The target is a bacterial type II toxin-antitoxin system toxin of the RelE/ParE family: MRRGVVSKSPQAQLDILDAALFIAEGDPLASDRFVDALTTTFDRLATFPLIGRARPELAPGLRSFPHRTYVIFYRPTPRGVHIVRVLHGARDLPPLLEDL

The starting design was a 92-residue minibinder: MTKREYFEEFVARLPPEEREEARRMAAEDADQRELLYQLAEGAMQNGSRLRNERTGRPYTPEEQRHLLRIARGIFTPEQVRFLAWMFRAADE

Predicted starting complex, target first:
Amino acid sequence: MRRGVVSKSPQAQLDILDAALFIAEGDPLASDRFVDALTTTFDRLATFPLIGRARPELAPGLRSFPHRTYVIFYRPTPRGVHIVRVLHGARDLPPLLEDL
Amino acid sequence: MTKREYFEEFVARLPPEEREEARRMAAEDADQRELLYQLAEGAMQNGSRLRNERTGRPYTPEEQRHLLRIARGIFTPEQVRFLAWMFRAADE
Repeated sequence: MRRGVVSKSPQAQLDILDAALFIAEGDPLASDRFVDALTTTFDRLATFPLIGRARPELAPGLRSFPHRTYVIFYRPTPRGVHIVRVLHGARDLPPLLEDL
Repeated sequence: MTKREYFEEFVARLPPEEREEARRMAAEDADQRELLYQLAEGAMQNGSRLRNERTGRPYTPEEQRHLLRIARGIFTPEQVRFLAWMFRAADE
């Protein structure tokens, strides 16, 4: 059985880069571990797309899944998942998600 | 300045072959266009260089290599090339 497919929106790619750069300021090796761990979490979501919390109040079909101090926002797809945003948990979400 | 204007300002600094590639990437895929525009906006708003926001200084060559290694886990090979071009242009 093949693993599910992970795709990422442009803003999700930028979110991940920003998080990794922030972490790297304190510890460059920690940033490498963060990206690796996040990739593993994405693969898990692609295998089990419904384990995240449904967030219909934010956008149709949107789900969220916590990852450390970040929250992964994603949608299940027929082949896996589409990562929409990866946001730090303390940020105000509605403005950051309004184009979904 | 708009994101597109930042992108065009950056792309104009590239050698002709890279300029053509960057414009082709932006024309072929709307999601890729948005990514390239946002990358260019971020780089240009922080001066002519990608800057370490913590220190306020440009990334050193070693930091740039580290960032590009991280980027390979996040972006496509074409997108990583675009980031590398941005670092090179910022050093000019």

The site was a largely helical face of the target, with nonpolar L14, L17, A20 and L21 bordered by polar Q11, Q13, E25, S31 and D32. The binder's helix 3 lay at the target's P10 to L14, while helix 4 and its neighboring residues stretched from the target's Q13 to D32. Every structure and binding effect described here is a computed prediction, not a measurement.

Replacements are always in the binder. Each mutant was built on and compared with the current lead, initially the starting design.

## Mutant 1

L35→M + H66→F + I74→V sharply decreased predicted affinity. In the current lead, L35 met target L14, H66 hydrogen-bonded to target S31 and the P28 backbone, and I74 lay against target Q13, I16 and L17. Phenylalanine cannot make histidine's hydrogen bonds, but the mutant could not be placed reliably, so the cause remained open.

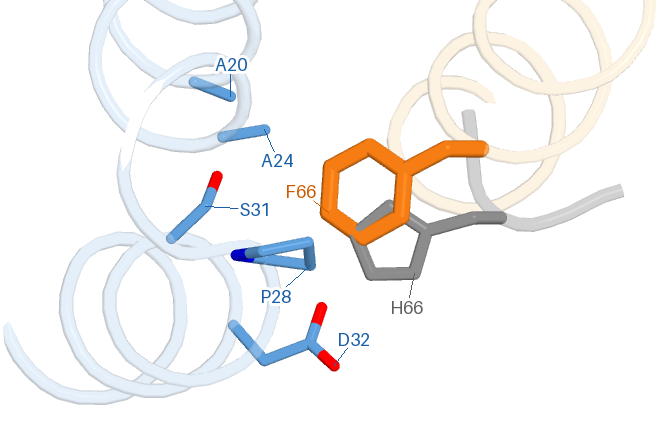
H66→F near target P28, S31 and D32, with the old side chain gray, the new one orange and target residues blue. Each close-up shows one of several predicted models, with close polar atoms joined by dashes; the text follows the consensus of the predictions, so the two can differ.

## Mutant 2

F75→K was predicted to destabilize the complex severely. The loop residue F75 had rested against target Q13 and L17, and no dependable binding arrangement emerged with lysine. A flexible, charged chain was probably a poor substitute for a flat nonpolar ring beside leucine.

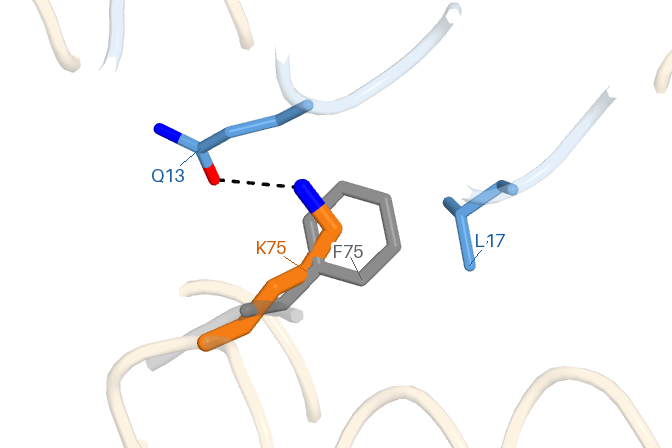
F75→K with target Q13 and L17.

## Mutant 3

With N52→H + L67→Y + I74→Q, predicted affinity was essentially unchanged and the current lead stayed. H52 made fuller contact with target E25, and Y67 reached target L17 as well as L21. Q74 kept the backbone hydrogen bond to target Q13 and the contact with I16, but left L17. Tyrosine may have compensated by covering that leucine.

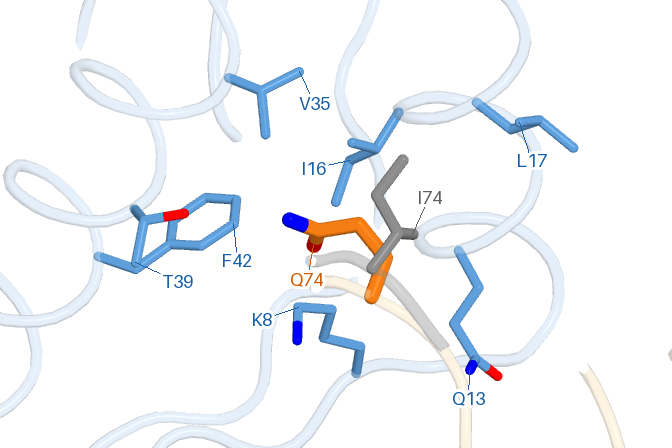
I74→Q among target Q13, I16, L17 and V35.

## Mutant 4

L35→Q caused a large decrease in predicted affinity. Leucine in helix 3 had sat against target L14, whereas glutamine only grazed target P10. The binder's Q38 also lost its contact with L14, and D31 left P10. A polar amide apparently could not hold this helix in place against the target's leucine.

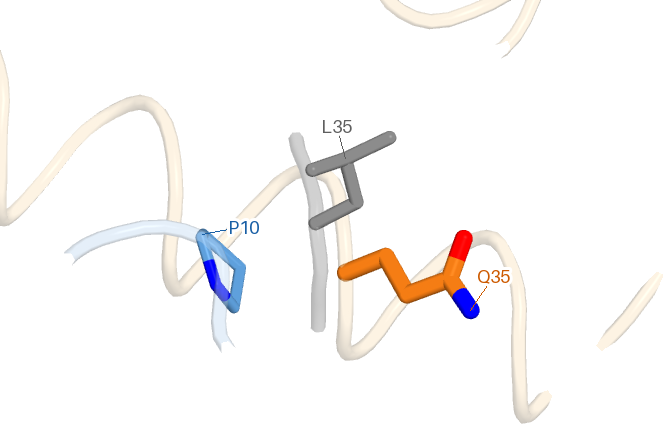
L35→Q near target P10, with the old binder overlaid on the new pose.

## Mutant 5

Predicted affinity fell steeply with I74→H. Isoleucine had fitted against target Q13, I16 and L17, but the mutant's position on the target was uncertain. Since glutamine had been tolerated alongside other replacements, histidine's rigid ring may have mattered more than its polarity.

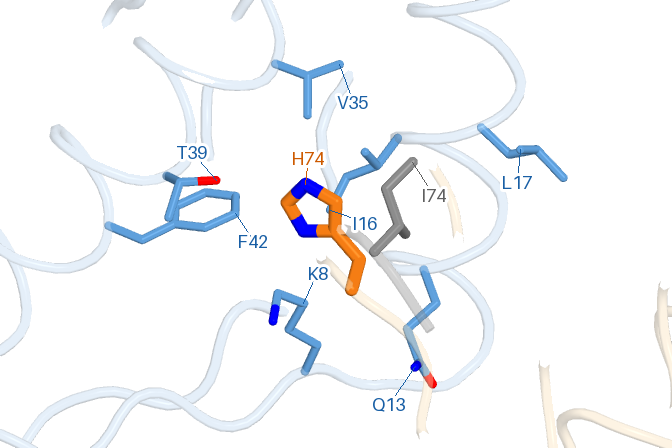
I74→H with target Q13, I16, L17 and V35.

## Mutant 6

D31→S + G73→A + Q79→N was predicted to destabilize the complex. S31 of the binder still met target P10, A73 only brushed target K8 and V35, and N79 kept the hydrogen bond to target Q13. However, the binder's I74 lost its backbone bond to Q13. The added methyl at 73 or the shorter amide at 79 could have shifted that backbone.

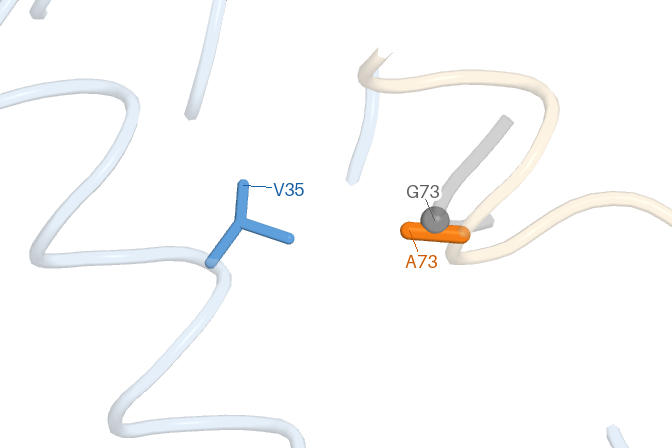
G73→A beside target V35.

## Mutant 7

I70→R decreased predicted affinity greatly. Isoleucine had touched target A20. Arginine instead formed a salt bridge with target D32 and hydrogen bonds to target S31 and the P28 backbone. Meanwhile the binder's H66 lost its S31 bond and its packing against P28, and I74 lost target L17. Arginine seemingly competed for partners that histidine already served, so new polar contacts came at the cost of existing ones.

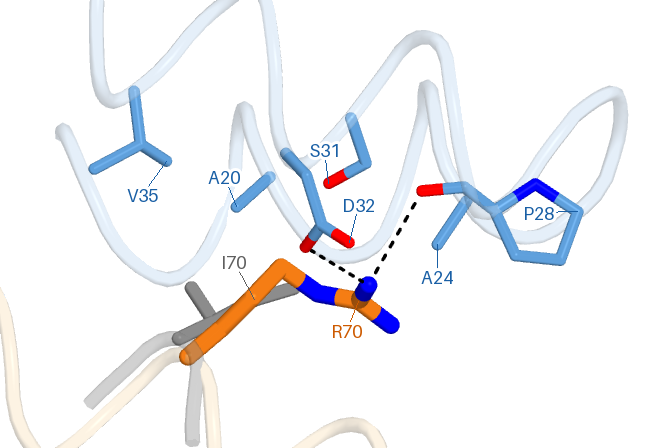
I70→R among target A20, P28, S31 and D32.

## Mutant 8

W85→L left predicted affinity about the same and was not kept. Neither side chain at this helix 5 position touched the target consistently, which probably explains why so large a change in size mattered little.

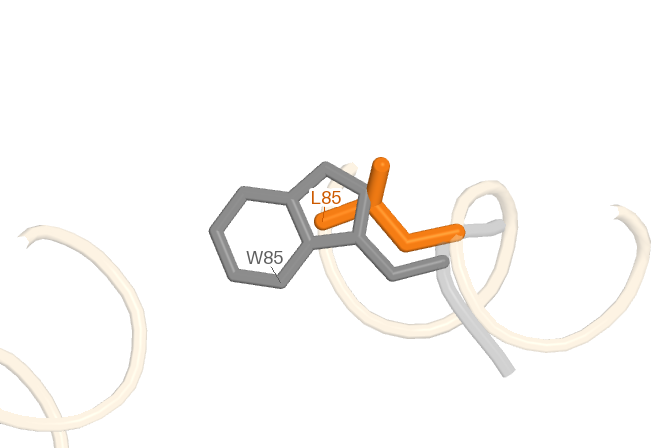
W85→L, with no target residue close enough to be drawn.

## Mutant 9

For D31→Y + L35→Q + Y59→F, the prediction was a much less stable complex. Y31 lost target P10, F59 lost a faint contact with target L21, and Q35 moved from target L14 to P10. L35→Q had been very costly alone, so it may account for much of this result.

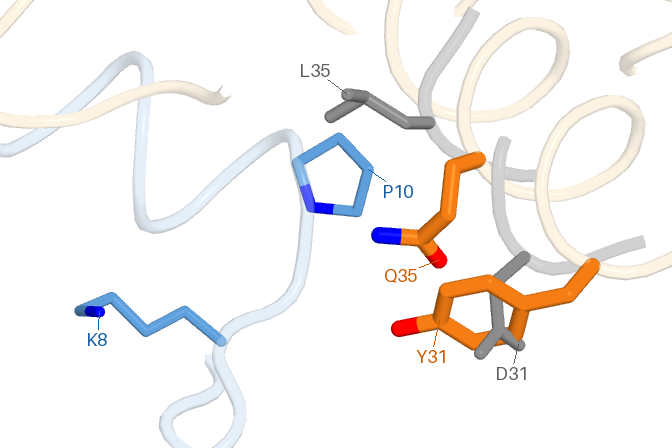
L35→Q + D31→Y near target K8 and P10, with the old binder overlaid on the new pose.

## Mutant 10

R69→K + F75→Y + Q79→N markedly decreased predicted affinity. K69 preserved the salt bridge to target D32, and Y75 still met target Q13 and L17. Yet both N79 and the I74 backbone lost their hydrogen bonds to Q13. These chemically conservative replacements apparently disturbed that polar anchor, though their separate effects were unresolved.

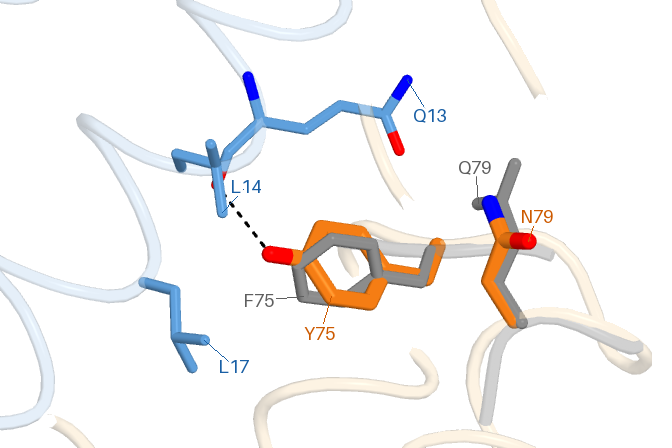
F75→Y + Q79→N with target Q13, L14 and L17.

## Mutant 11

F75→M was predicted to destabilize the complex. Methionine kept the contact with target Q13 but not L17, and the binder's Q79 lost its hydrogen bond to Q13. Being nonpolar was evidently not enough: the phenyl ring may both cover L17 and help position Q79.

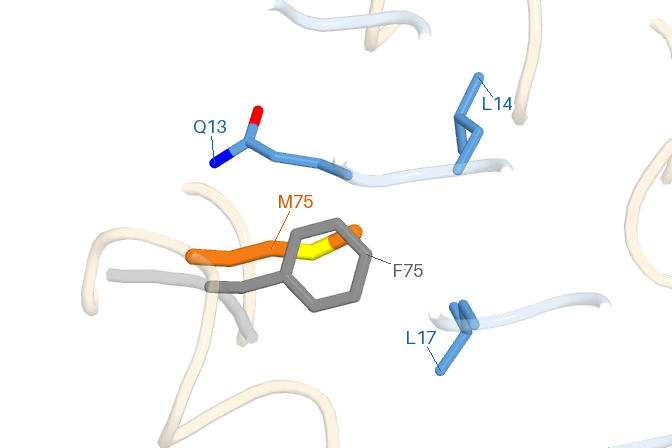
F75→M beside target Q13, L14 and L17.

## Mutant 12

A large drop in predicted affinity followed Q79→H. Glutamine in helix 5 had hydrogen-bonded to target Q13, and the mutant had no trustworthy docked structure. Histidine can also form hydrogen bonds, but its ring may lack the reach and flexibility needed here.

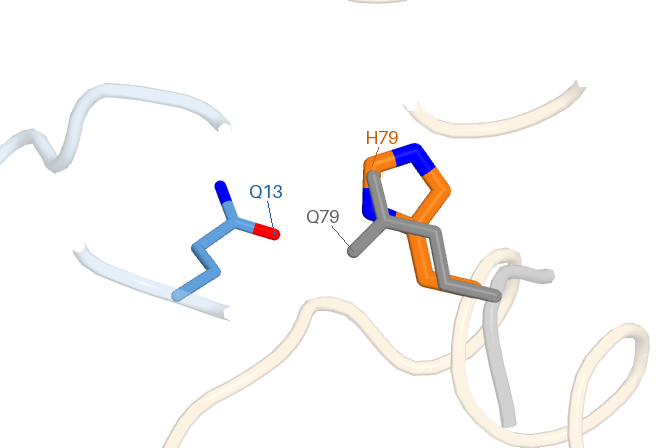
Q79→H next to target Q13.

## Mutant 13

L35→A + Y59→W + F75→W was predicted to destabilize the complex strongly. Alanine removed most of the side chain that had met target L14, while tryptophans added bulk near target L21 and L17. With the binder's placement unresolved, neither a cavity nor crowding could be confirmed.

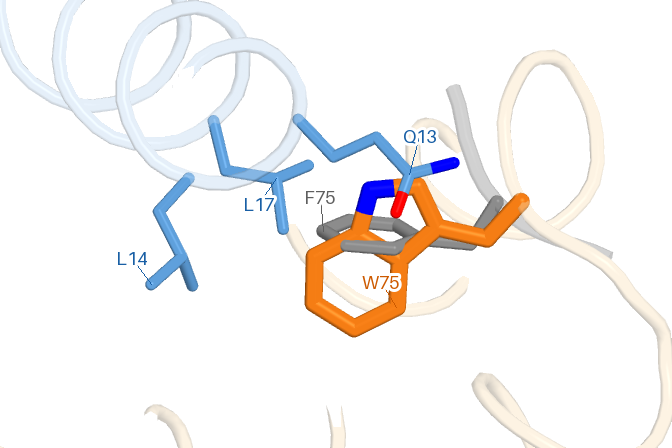
F75→W with target Q13, L14 and L17.

## Mutant 14

Predicted affinity decreased substantially with D31→E + I74→L + F75→L. E31 only skimmed target P10, and L74 kept most of isoleucine's contacts. L75 lost target L17, and the binder's Q79 lost its bond to target Q13. Methionine at 75 had produced the same losses, again suggesting a role for the ring.

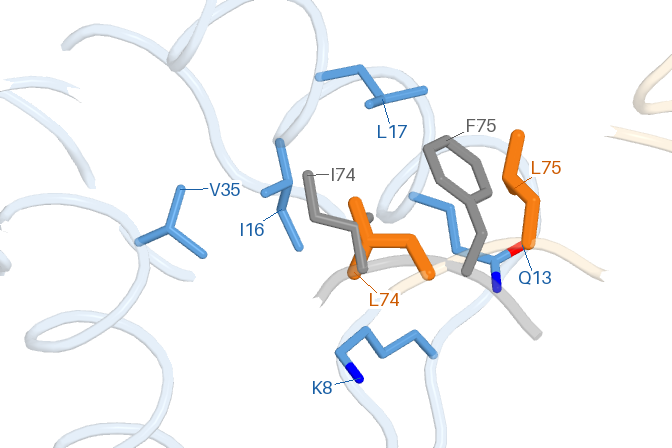
I74→L + F75→L among target Q13, I16 and L17.

## Mutant 15

E53→H + R54→K + F75→T gave far lower predicted affinity. H53 gained contact with target F22 and hydrogen bonds to target E25, which K54 still touched. T75 hydrogen-bonded to target Q13 but left L17, and the binder's I74 and Q79 lost their bonds to Q13. The gains around E25 apparently could not offset those losses.

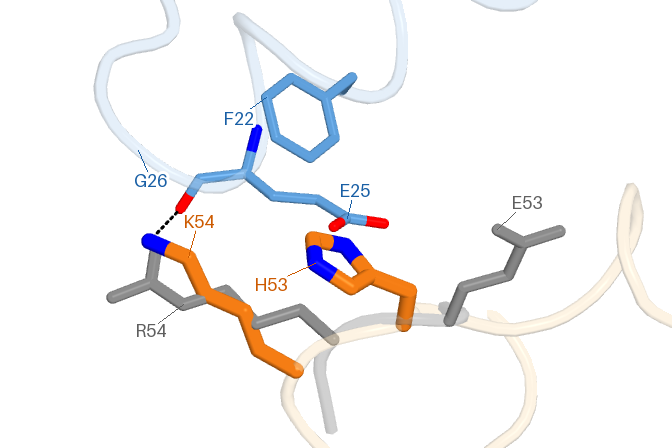
R54→K + E53→H near target F22 and E25.

## Mutant 16

Q38→H + E53→K + I74→F was predicted to weaken the complex considerably, and no reliable arrangement was found. Q38 had hydrogen-bonded to target Q11 and touched L14, while E53 had no lasting contact. Phenylalanine at 74 may have fitted as poorly as histidine, but this mutant did not isolate it.

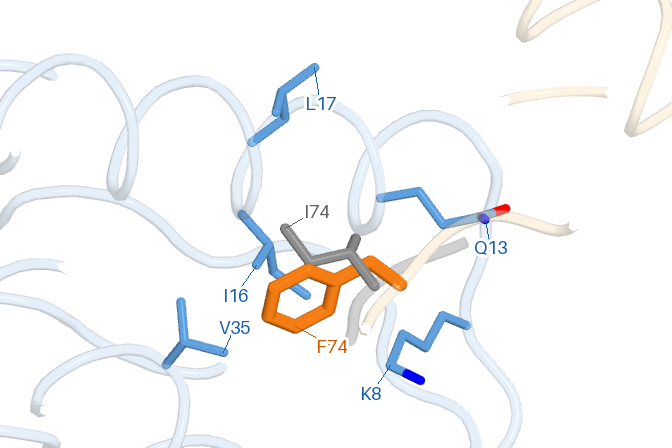
I74→F among target Q13, I16 and L17.

## Mutant 17

I70→L increased predicted affinity, and this mutant became the current lead. Where isoleucine had met target A20, leucine lay against target S31, D32 and V35. The binder's N52 and the E53 backbone also engaged target E25. Leucine branches farther from the backbone than isoleucine, which probably let it fill this space without taking H66's partners as arginine had.

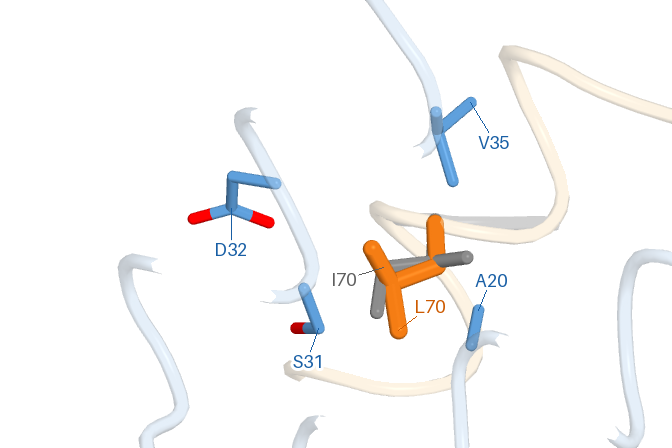
I70→L with target A20, S31, D32 and V35.

## Mutant 18

E20→A + E53→R + L83→I, added to I70→L, was predicted to stabilize the complex and was carried forward. Binder positions 20 and 83 had no consistent target contact before or after, and R53 kept the backbone hydrogen bond to target E25. The contacts therefore did not explain the gain. Removing negative charge and adding positive charge may have suited the target's acidic D18 and E25.

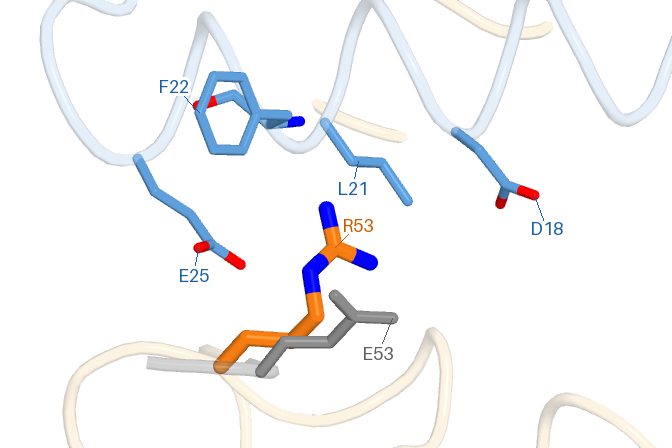
E53→R near target D18, L21, F22 and E25.

## What the predictions favor

The best design carried E20→A + E53→R + I70→L + L83→I, and its predicted affinity was far higher than that of the start: MTKREYFEEFVARLPPEERAEARRMAAEDADQRELLYQLAEGAMQNGSRLRNRRTGRPYTPEEQRHLLRLARGIFTPEQVRFIAWMFRAADE

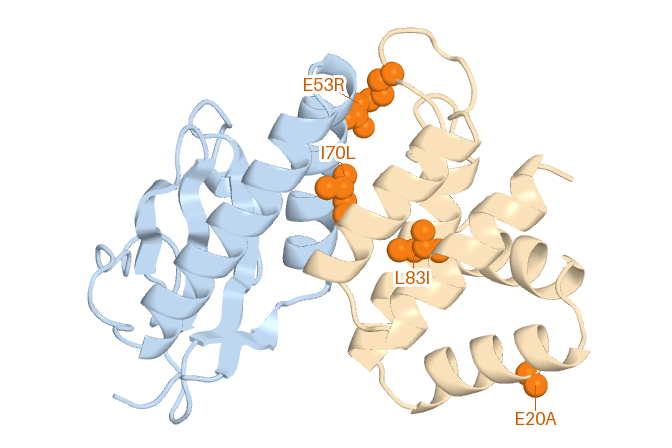
The final complex, with the target pale blue, the binder pale orange and side chains differing from the start as orange spheres.

In its confidently modelled interface, the binder's R49 formed a salt bridge with target D18, and Y59 hydrogen-bonded to target E25.

The predictions favor closely fitted nonpolar side chains along the target's L14, L17 and L21: leucines at binder positions 35, 39 and 67, isoleucine at 74 and phenylalanine at 75. Beside target S31 and D32, they favor leucine at 70. Around these sit polar partners: binder Q38 for target Q11, Q79 and the 74 backbone for target Q13, H66 and R69 for target S31 and D32, and the loop around 53 for target E25.

They disfavor glutamine at binder position 35, histidine at 79, rings at 74, arginine at 70 and departures from phenylalanine at 75. Above all, they argue against adding contacts at the expense of those already made with target Q13, L14 and L17.